Side-chain replacements in an antibody Fv against a Weissella DUF1934 protein

The target is a DUF1934 domain-containing protein from Weissella: MQPIRKTWSTTISLSTQIKQDDQTEAFDFKELGTLTLTPNAVYLRYTEHQYEVATPVTFKISQIDDILLHRHNDFTDVQLHFSPDQEFQSHYITSQGNIPITVRTNQLTNEITNDHPYGKLAVAYTLLNNHEPIGNYQLTLTIPQ

The starting Fv, numbered sequentially along each chain, is: VH: QVQLQESGPGLVKPSETLSLTCTVSGFSIFLNDWHWVRQAPGKGLEWLGVIDWFAPNKYNTPFTSRLTISVDTSKNQFSLKLSSVTAADTAVYYCARLFLAGLDHWGQGTLVTVSS VL: EIVLTQSPDFQSVTPKEKVTITCRASQSIGTNLHWYQQKPDQSPKLLIKHASTLQSGIPSRFSGSGSGTDFTLTINSLEAEDAATYYCQQRYGSVHTFGQGTKLEIK

Structure prediction before any mutation:
Amino acid sequence: MQPIRKTWSTTISLSTQIKQDDQTEAFDFKELGTLTLTPNAVYLRYTEHQYEVATPVTFKISQIDDILLHRHNDFTDVQLHFSPDQEFQSHYITSQGNIPITVRTNQLTNEITNDHPYGKLAVAYTLLNNHEPIGNYQLTLTIPQ
Amino acid sequence: QVQLQESGPGLVKPSETLSLTCTVSGFSIFLNDWHWVRQAPGKGLEWLGVIDWFAPNKYNTPFTSRLTISVDTSKNQFSLKLSSVTAADTAVYYCARLFLAGLDHWGQGTLVTVSS
Amino acid sequence: EIVLTQSPDFQSVTPKEKVTITCRASQSIGTNLHWYQQKPDQSPKLLIKHASTLQSGIPSRFSGSGSGTDFTLTINSLEAEDAATYYCQQRYGSVHTFGQGTKLEIK
């Protein structure tokens, strides 16, 4: 028999910092998240609430340096793949159309693994379209022990 | 540096469609909210609508039936079409960028006159 | 839907005086209120965002305060160059609105 799949809920802390031009804004959230351990990954699922829009979010943490983020709702769908020194192609589905994007990971620090399913994940990344930056972001996720 | 520039005909005949384009330079049009605002001669500012990437575009209530705002990502531009114009639509039309709670960059404005 | 009412509509002011302009919202909007300055024949210019946050490059004599329904723009020690029309704006609702404007003239 394969290892048991373990699922539980906890309150996670999420901080997002957005930098455009010479201006910076930060957002801090506490959300109830559901964690699922598998032999190969830690999955975190929670819902972001902003105004009247609820957006399901999934983190898949496969290895210390291999992070997949999926956000989708009725109007938008995006998958972001973070890994150091690699760029990944993706699509940002928006109400204005499908945007081809490249995800560049500028910095990645991660304590969260399936053997240690708590701690801090921090990612600095850039989104690009046609080699031009369209946004710079800093994401910090904290899962309590 | 971010710069916005409105362009389009300065004179439009009544009942026709007013069409304007805002060209964005120095900044990508992706994933930001882009606004149209107008000002009739001697009057205050009137919000017309916004390009939203994460929800349907929003329009000021009097304009919902005749205003369309769109984006052309290949040209880094967004546009306004206002159908069935009258003299009451004579105004200076501005495009603007929303960033971090404020309309922080505005075009210089273009006067559109509705006259026969 | 959210109506912003500014007061006064017009004010004749003397340089170096303190000037106060108010904006009242028809319902609570938290701190989702922003102030703009427009000089004759110019585009509007962002002064204050989120009721009280001074935009980069704006002189410190400008300040904003308030939350809920009552908001104030203050100019401490007015300069001649501050002669302009001032607008408040809300973006709490899906329909964004401006106040009717307050015109300041120098005596």

Nothing here is measured; every structure and every effect on binding is a prediction.

Trial 1. The starting design, the first running best, receives heavy W53H+D104T. Heavy W53 in CDR-H2 lies against target T94, Q96 and I99 and makes backbone hydrogen bonds with S95. Heavy D104 in CDR-H3 hydrogen-bonds to target Q23, near the like-charged D21. The modelled interaction gets much weaker. No reliable binding arrangement emerges, so any relief of charge repulsion is presumably outweighed.

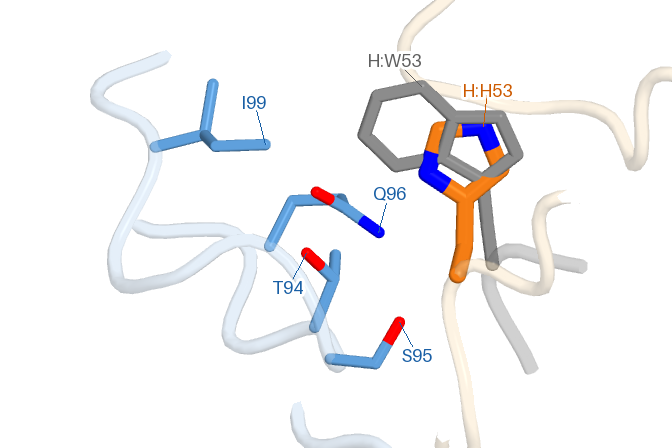
Heavy W53H is shown with the old side chain in gray, the new in orange, and target T94, S95, Q96 and I99 in blue. Throughout, dashed lines are the polar contacts of just the one model drawn; the description keeps to bonds found in a majority of the models.

Trial 2. Heavy F30V+W53M replaces two aromatics: F30 in CDR-H1, which touches target I99, N129 and I134, and the tryptophan that also meets I99. The pair is computed to be strongly unfavorable. The Fv cannot be placed with confidence; losing both rings may leave too little surface against this partly hydrophobic patch.

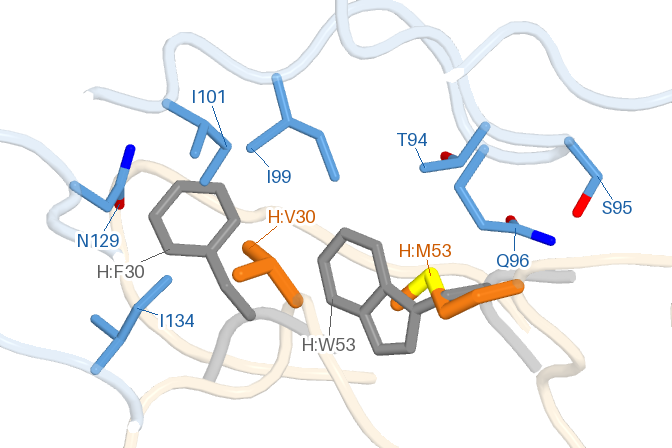
Heavy F30V+W53M appears with target T94, Q96, I99, N129 and I134.

Trial 3. Heavy F30M+P56N changes the ring beside target I99 and I134, and a CDR-H2 proline resting on target F75. The modelled interaction weakens greatly, and the new contacts are uncertain. Asparagine is more polar and flexible than proline, which could cost both packing and loop shape.

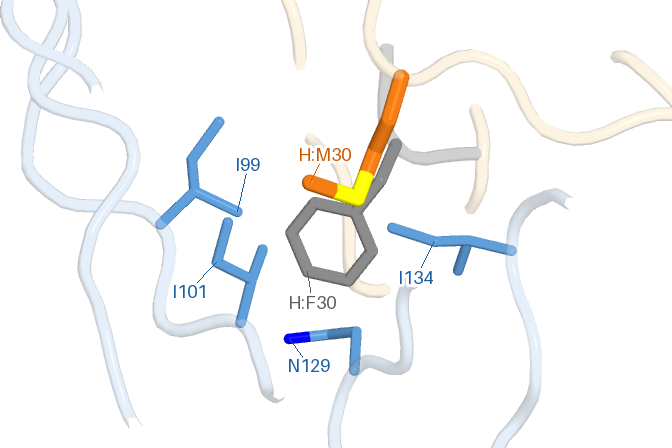
Heavy F30M is drawn with target I99, I101, N129 and I134.

Trial 4. In heavy N32Q+W53F, the outgoing CDR-H1 asparagine only grazes target Q20, while the tryptophan covers target T94, Q96 and I99. The result is computed to be unfavorable. Yet heavy Q32 hydrogen-bonds to target Q20, heavy F53 keeps the tryptophan's partners, and heavy L31 reaches target I134. These contacts do not explain the loss.

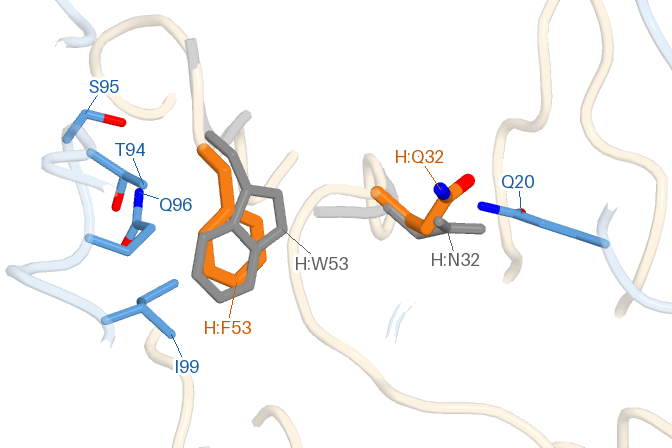
Heavy N32Q+W53F appears with target Q20, T94, S95, Q96 and I99.

Trial 5. Heavy A55Y+L100K alters a CDR-H2 alanine with a backbone hydrogen bond to target S95, and a CDR-H3 leucine lying along target Q23, T24 and E25. The modelled interaction gets weaker. Lysine could in principle pair with target E25, but there is no dependable structure to show it. The bulky tyrosine may crowd its loop.

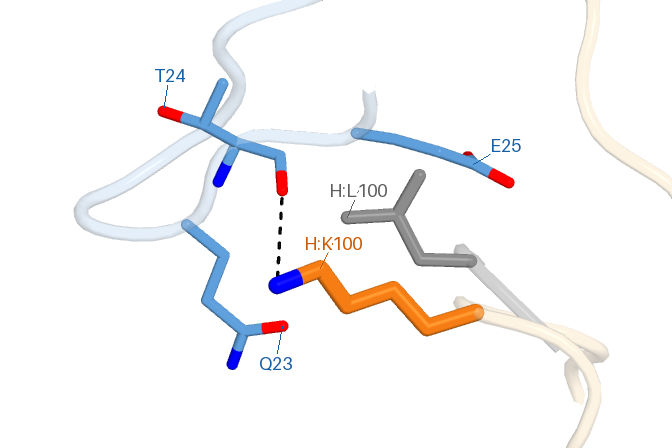
Heavy L100K is shown with target Q23, T24 and E25.

Trial 6. Heavy F30V+W53F shrinks both aromatic side chains that meet target I99. The modelled interaction is essentially unchanged, and the running best stays. Both new residues keep the old partners, and heavy L31 adds target I134. Only heavy position 53 differs from trial 2, suggesting that a flat ring fits there better than flexible methionine.

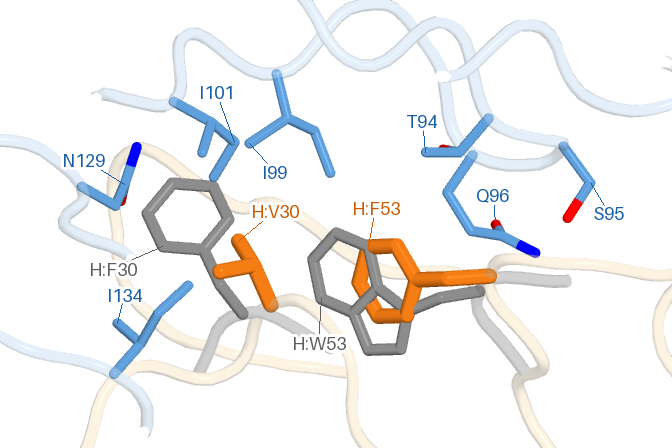
Heavy F30V+W53F is drawn with target T94, Q96, I99, N129 and I134.

Trial 7. Heavy P56L+L100S replaces the proline on target F75 and the leucine along target Q23 to E25. This combination is computed to be highly unfavorable. Its geometry is uncertain, though a looser CDR-H2 or serine's small, polar side chain could be responsible.

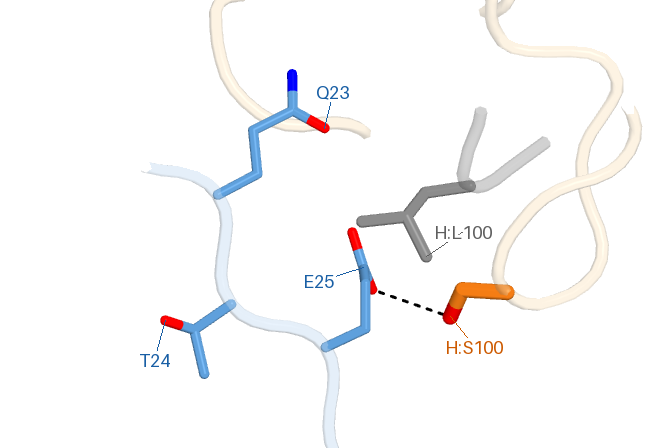
Heavy L100S appears with target Q23, T24 and E25.

Trial 8. Heavy L100F+G102Y puts two rings into CDR-H3, where the leucine touches target Q23 to E25 and the glycine has no lasting contact. The modelled interaction gets much stronger, and this becomes the running best. Heavy F100 lies against target E25 and F27, while heavy Y102 both touches and hydrogen-bonds to target E25. Further hydrogen bonds join light H50 to target E25 and heavy R97 to target Q20. The rings probably cover this strand more fully, though neither is tested alone.

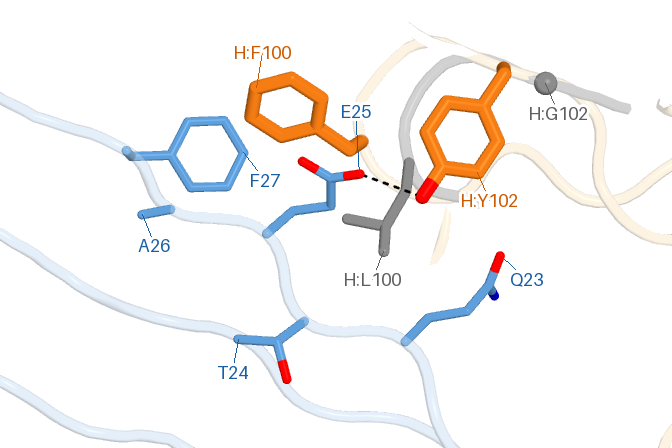
Heavy L100F+G102Y is shown with target Q23 through F27.

Trial 9. Heavy A55T+Y102S changes the alanine bonded to target S95 and the tyrosine on target E25. A much weaker modelled interaction follows. Heavy T55 keeps the backbone bond, but heavy S102 makes no steady contact and light H50 stops resting on target E25. Lost packing around that glutamate is a likely cause, despite its new salt bridge with light K49, although the threonine may contribute.

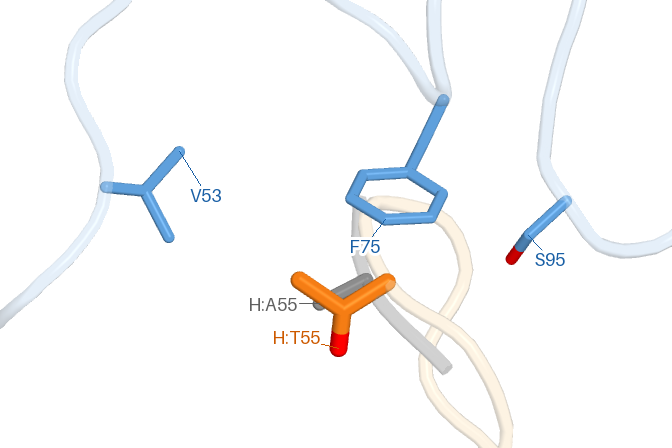
Heavy A55T is drawn with target V53, F75 and S95.

Trial 10. Heavy F30V+F100V trims one ring touching target I99, N129 and I134 and another touching target E25 and F27. The change is computed to be about neutral and is not kept. Heavy V100 retains both partners, while heavy V30 and L31 lose target I99. A smaller hydrophobic side chain seems sufficient at both replaced positions.

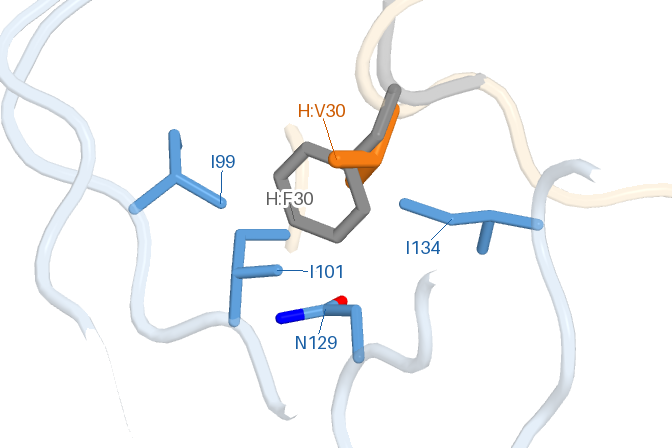
Heavy F30V appears with target I99, I101, N129 and I134.

Trial 11. Heavy F27Y+F30V adds a hydroxyl to the CDR-H1 ring on target Q20 and again shortens the residue on target I99, N129 and I134. The modelled interaction holds about level, leaving the running best in place. Heavy Y27 gains a hydrogen bond to target Q20, but heavy V30 loses target N129 and heavy L31 loses target I99. These effects may be small or may cancel.

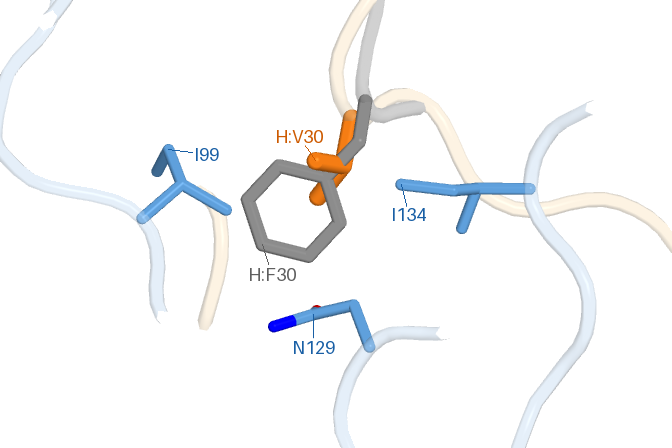
Heavy F30V is shown with target I99, N129 and I134.

Trial 12. Heavy P56V+F99M replaces the proline against target F75 and a CDR-H3 ring spanning target I18, Q20, Q23 and E25. The pair is computed to be very unfavorable, with no trustworthy placement. All three variants lacking this proline fare badly, hinting that its rigidity matters, but each carries a second replacement.

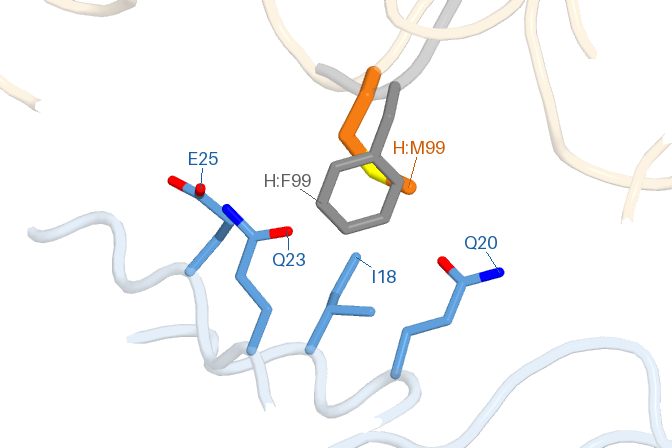
Heavy F99M is drawn with target I18, Q20, Q23 and E25.

Trial 13. Heavy N32Q + light H96L lengthens the residue that grazes target Q20 and replaces a CDR-L3 histidine with no steady target contact. The modelled interaction gets stronger, and both replacements join the running best. Heavy Q32 hydrogen-bonds to target Q20, while light L96 stays off the target. Heavy H105 also bonds to target D21, and light Y92 meets target Y51. Glutamine's reach may help, but the same bond forms in the unfavorable trial 4, so the surrounding residues or an indirect effect of light L96 may matter.

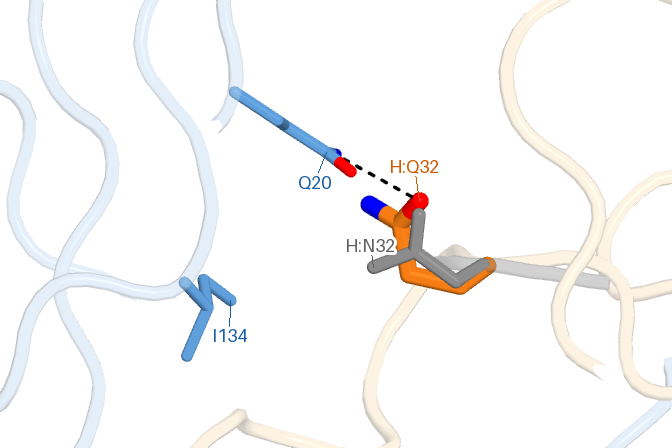
Heavy N32Q appears with target Q20 and I134.

Trial 14. Heavy F99N + light Q55N changes the ring now spanning target I18, K19, Q20, Q23 and E25, and a CDR-L2 glutamine hydrogen-bonded to target Q23. The modelled interaction becomes far weaker. Heavy N99 only brushes target Q20 and Q23, and light N55 loses contact. Heavy Y102's packing and heavy D104's hydrogen bond also disappear, suggesting that the shorter side chains loosen the whole patch.

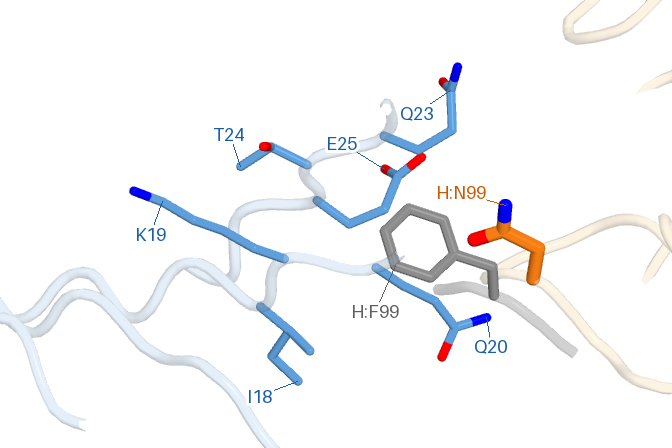
Heavy F99N is shown with target I18, K19, Q20, Q23 and E25.

Trial 15. Heavy F30I + light Y92K alters the ring on target I99, N129 and I134, and a CDR-L3 tyrosine that lies against target Y51 and E52 and hydrogen-bonds to the latter. This is computed to be unfavorable. Heavy I30 keeps its partners, though heavy L31 loses target I99. Light K92 makes no lasting contact, even with acidic target E52, and light R91 takes up target Y51. Since valine can be tolerated at heavy position 30, losing the tyrosine is the likelier cause.

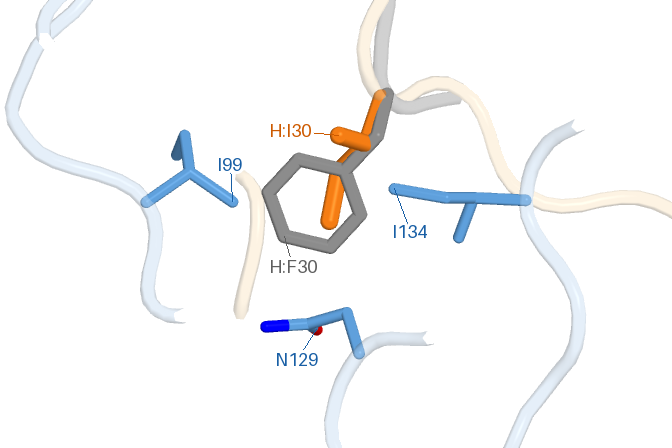
Heavy F30I is drawn with target I99, N129 and I134.

Trial 16. Heavy F30V+W53M, now made on the current running best, again removes the two rings that share target I99. The modelled interaction weakens. Heavy V30 keeps its contacts, whereas heavy M53 holds target S95 and Q96 but loses T94 and I99. Heavy L31 also leaves target I99. Methionine apparently preserves the backbone bonds without supplying a ring's breadth.

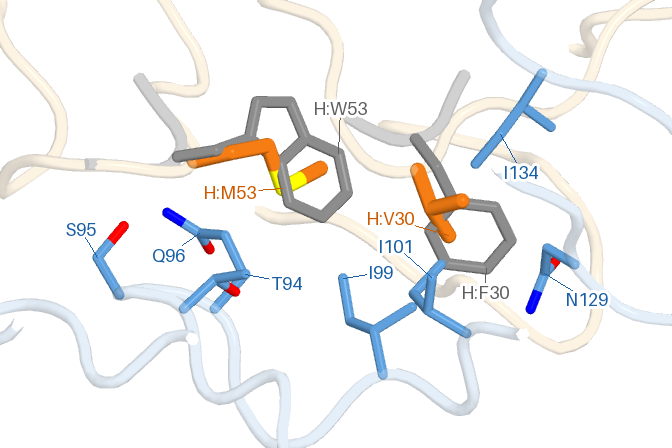
Heavy F30V+W53M appears with target T94, S95, Q96, I99, N129 and I134.

The best design overall comes from trial 13 and carries heavy N32Q+L100F+G102Y and light H96L. Its modelled interaction is much stronger than that of the start, and its interface is predicted with confidence.

Its sequence is: VH: QVQLQESGPGLVKPSETLSLTCTVSGFSIFLQDWHWVRQAPGKGLEWLGVIDWFAPNKYNTPFTSRLTISVDTSKNQFSLKLSSVTAADTAVYYCARLFFAYLDHWGQGTLVTVSS VL: EIVLTQSPDFQSVTPKEKVTITCRASQSIGTNLHWYQQKPDQSPKLLIKHASTLQSGIPSRFSGSGSGTDFTLTINSLEAEDAATYYCQQRYGSVLTFGQGTKLEIK

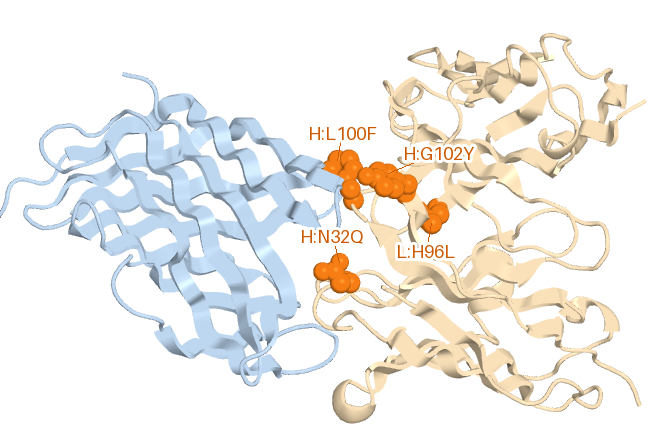
The whole final complex shows the target in pale blue and the binder in pale orange, with side chains that differ from the start as orange spheres.

Along target I18 to F27, the predictions favor broad packing edged with hydrogen bonds: phenylalanine at heavy 99, a hydrophobic residue such as phenylalanine or valine at heavy 100, and tyrosine at heavy 102 against target E25. Glutamines at heavy 32 and light 55 reach target Q20 and Q23 respectively, where asparagines fall short.

Around target T94 to I99, they favor a large hydrophobic ring, tryptophan or phenylalanine, at heavy 53, while heavy 30 can accept valine. They also favor keeping heavy P56 against target F75, a small alanine at heavy 55, and light Y92 against target Y51 and E52.

The predictions disfavor trading these packing residues for short polar ones, placing methionine at heavy 53, or introducing lysine merely because a target glutamate is near. Because every trial pairs two replacements, most of these single-position preferences remain inferences.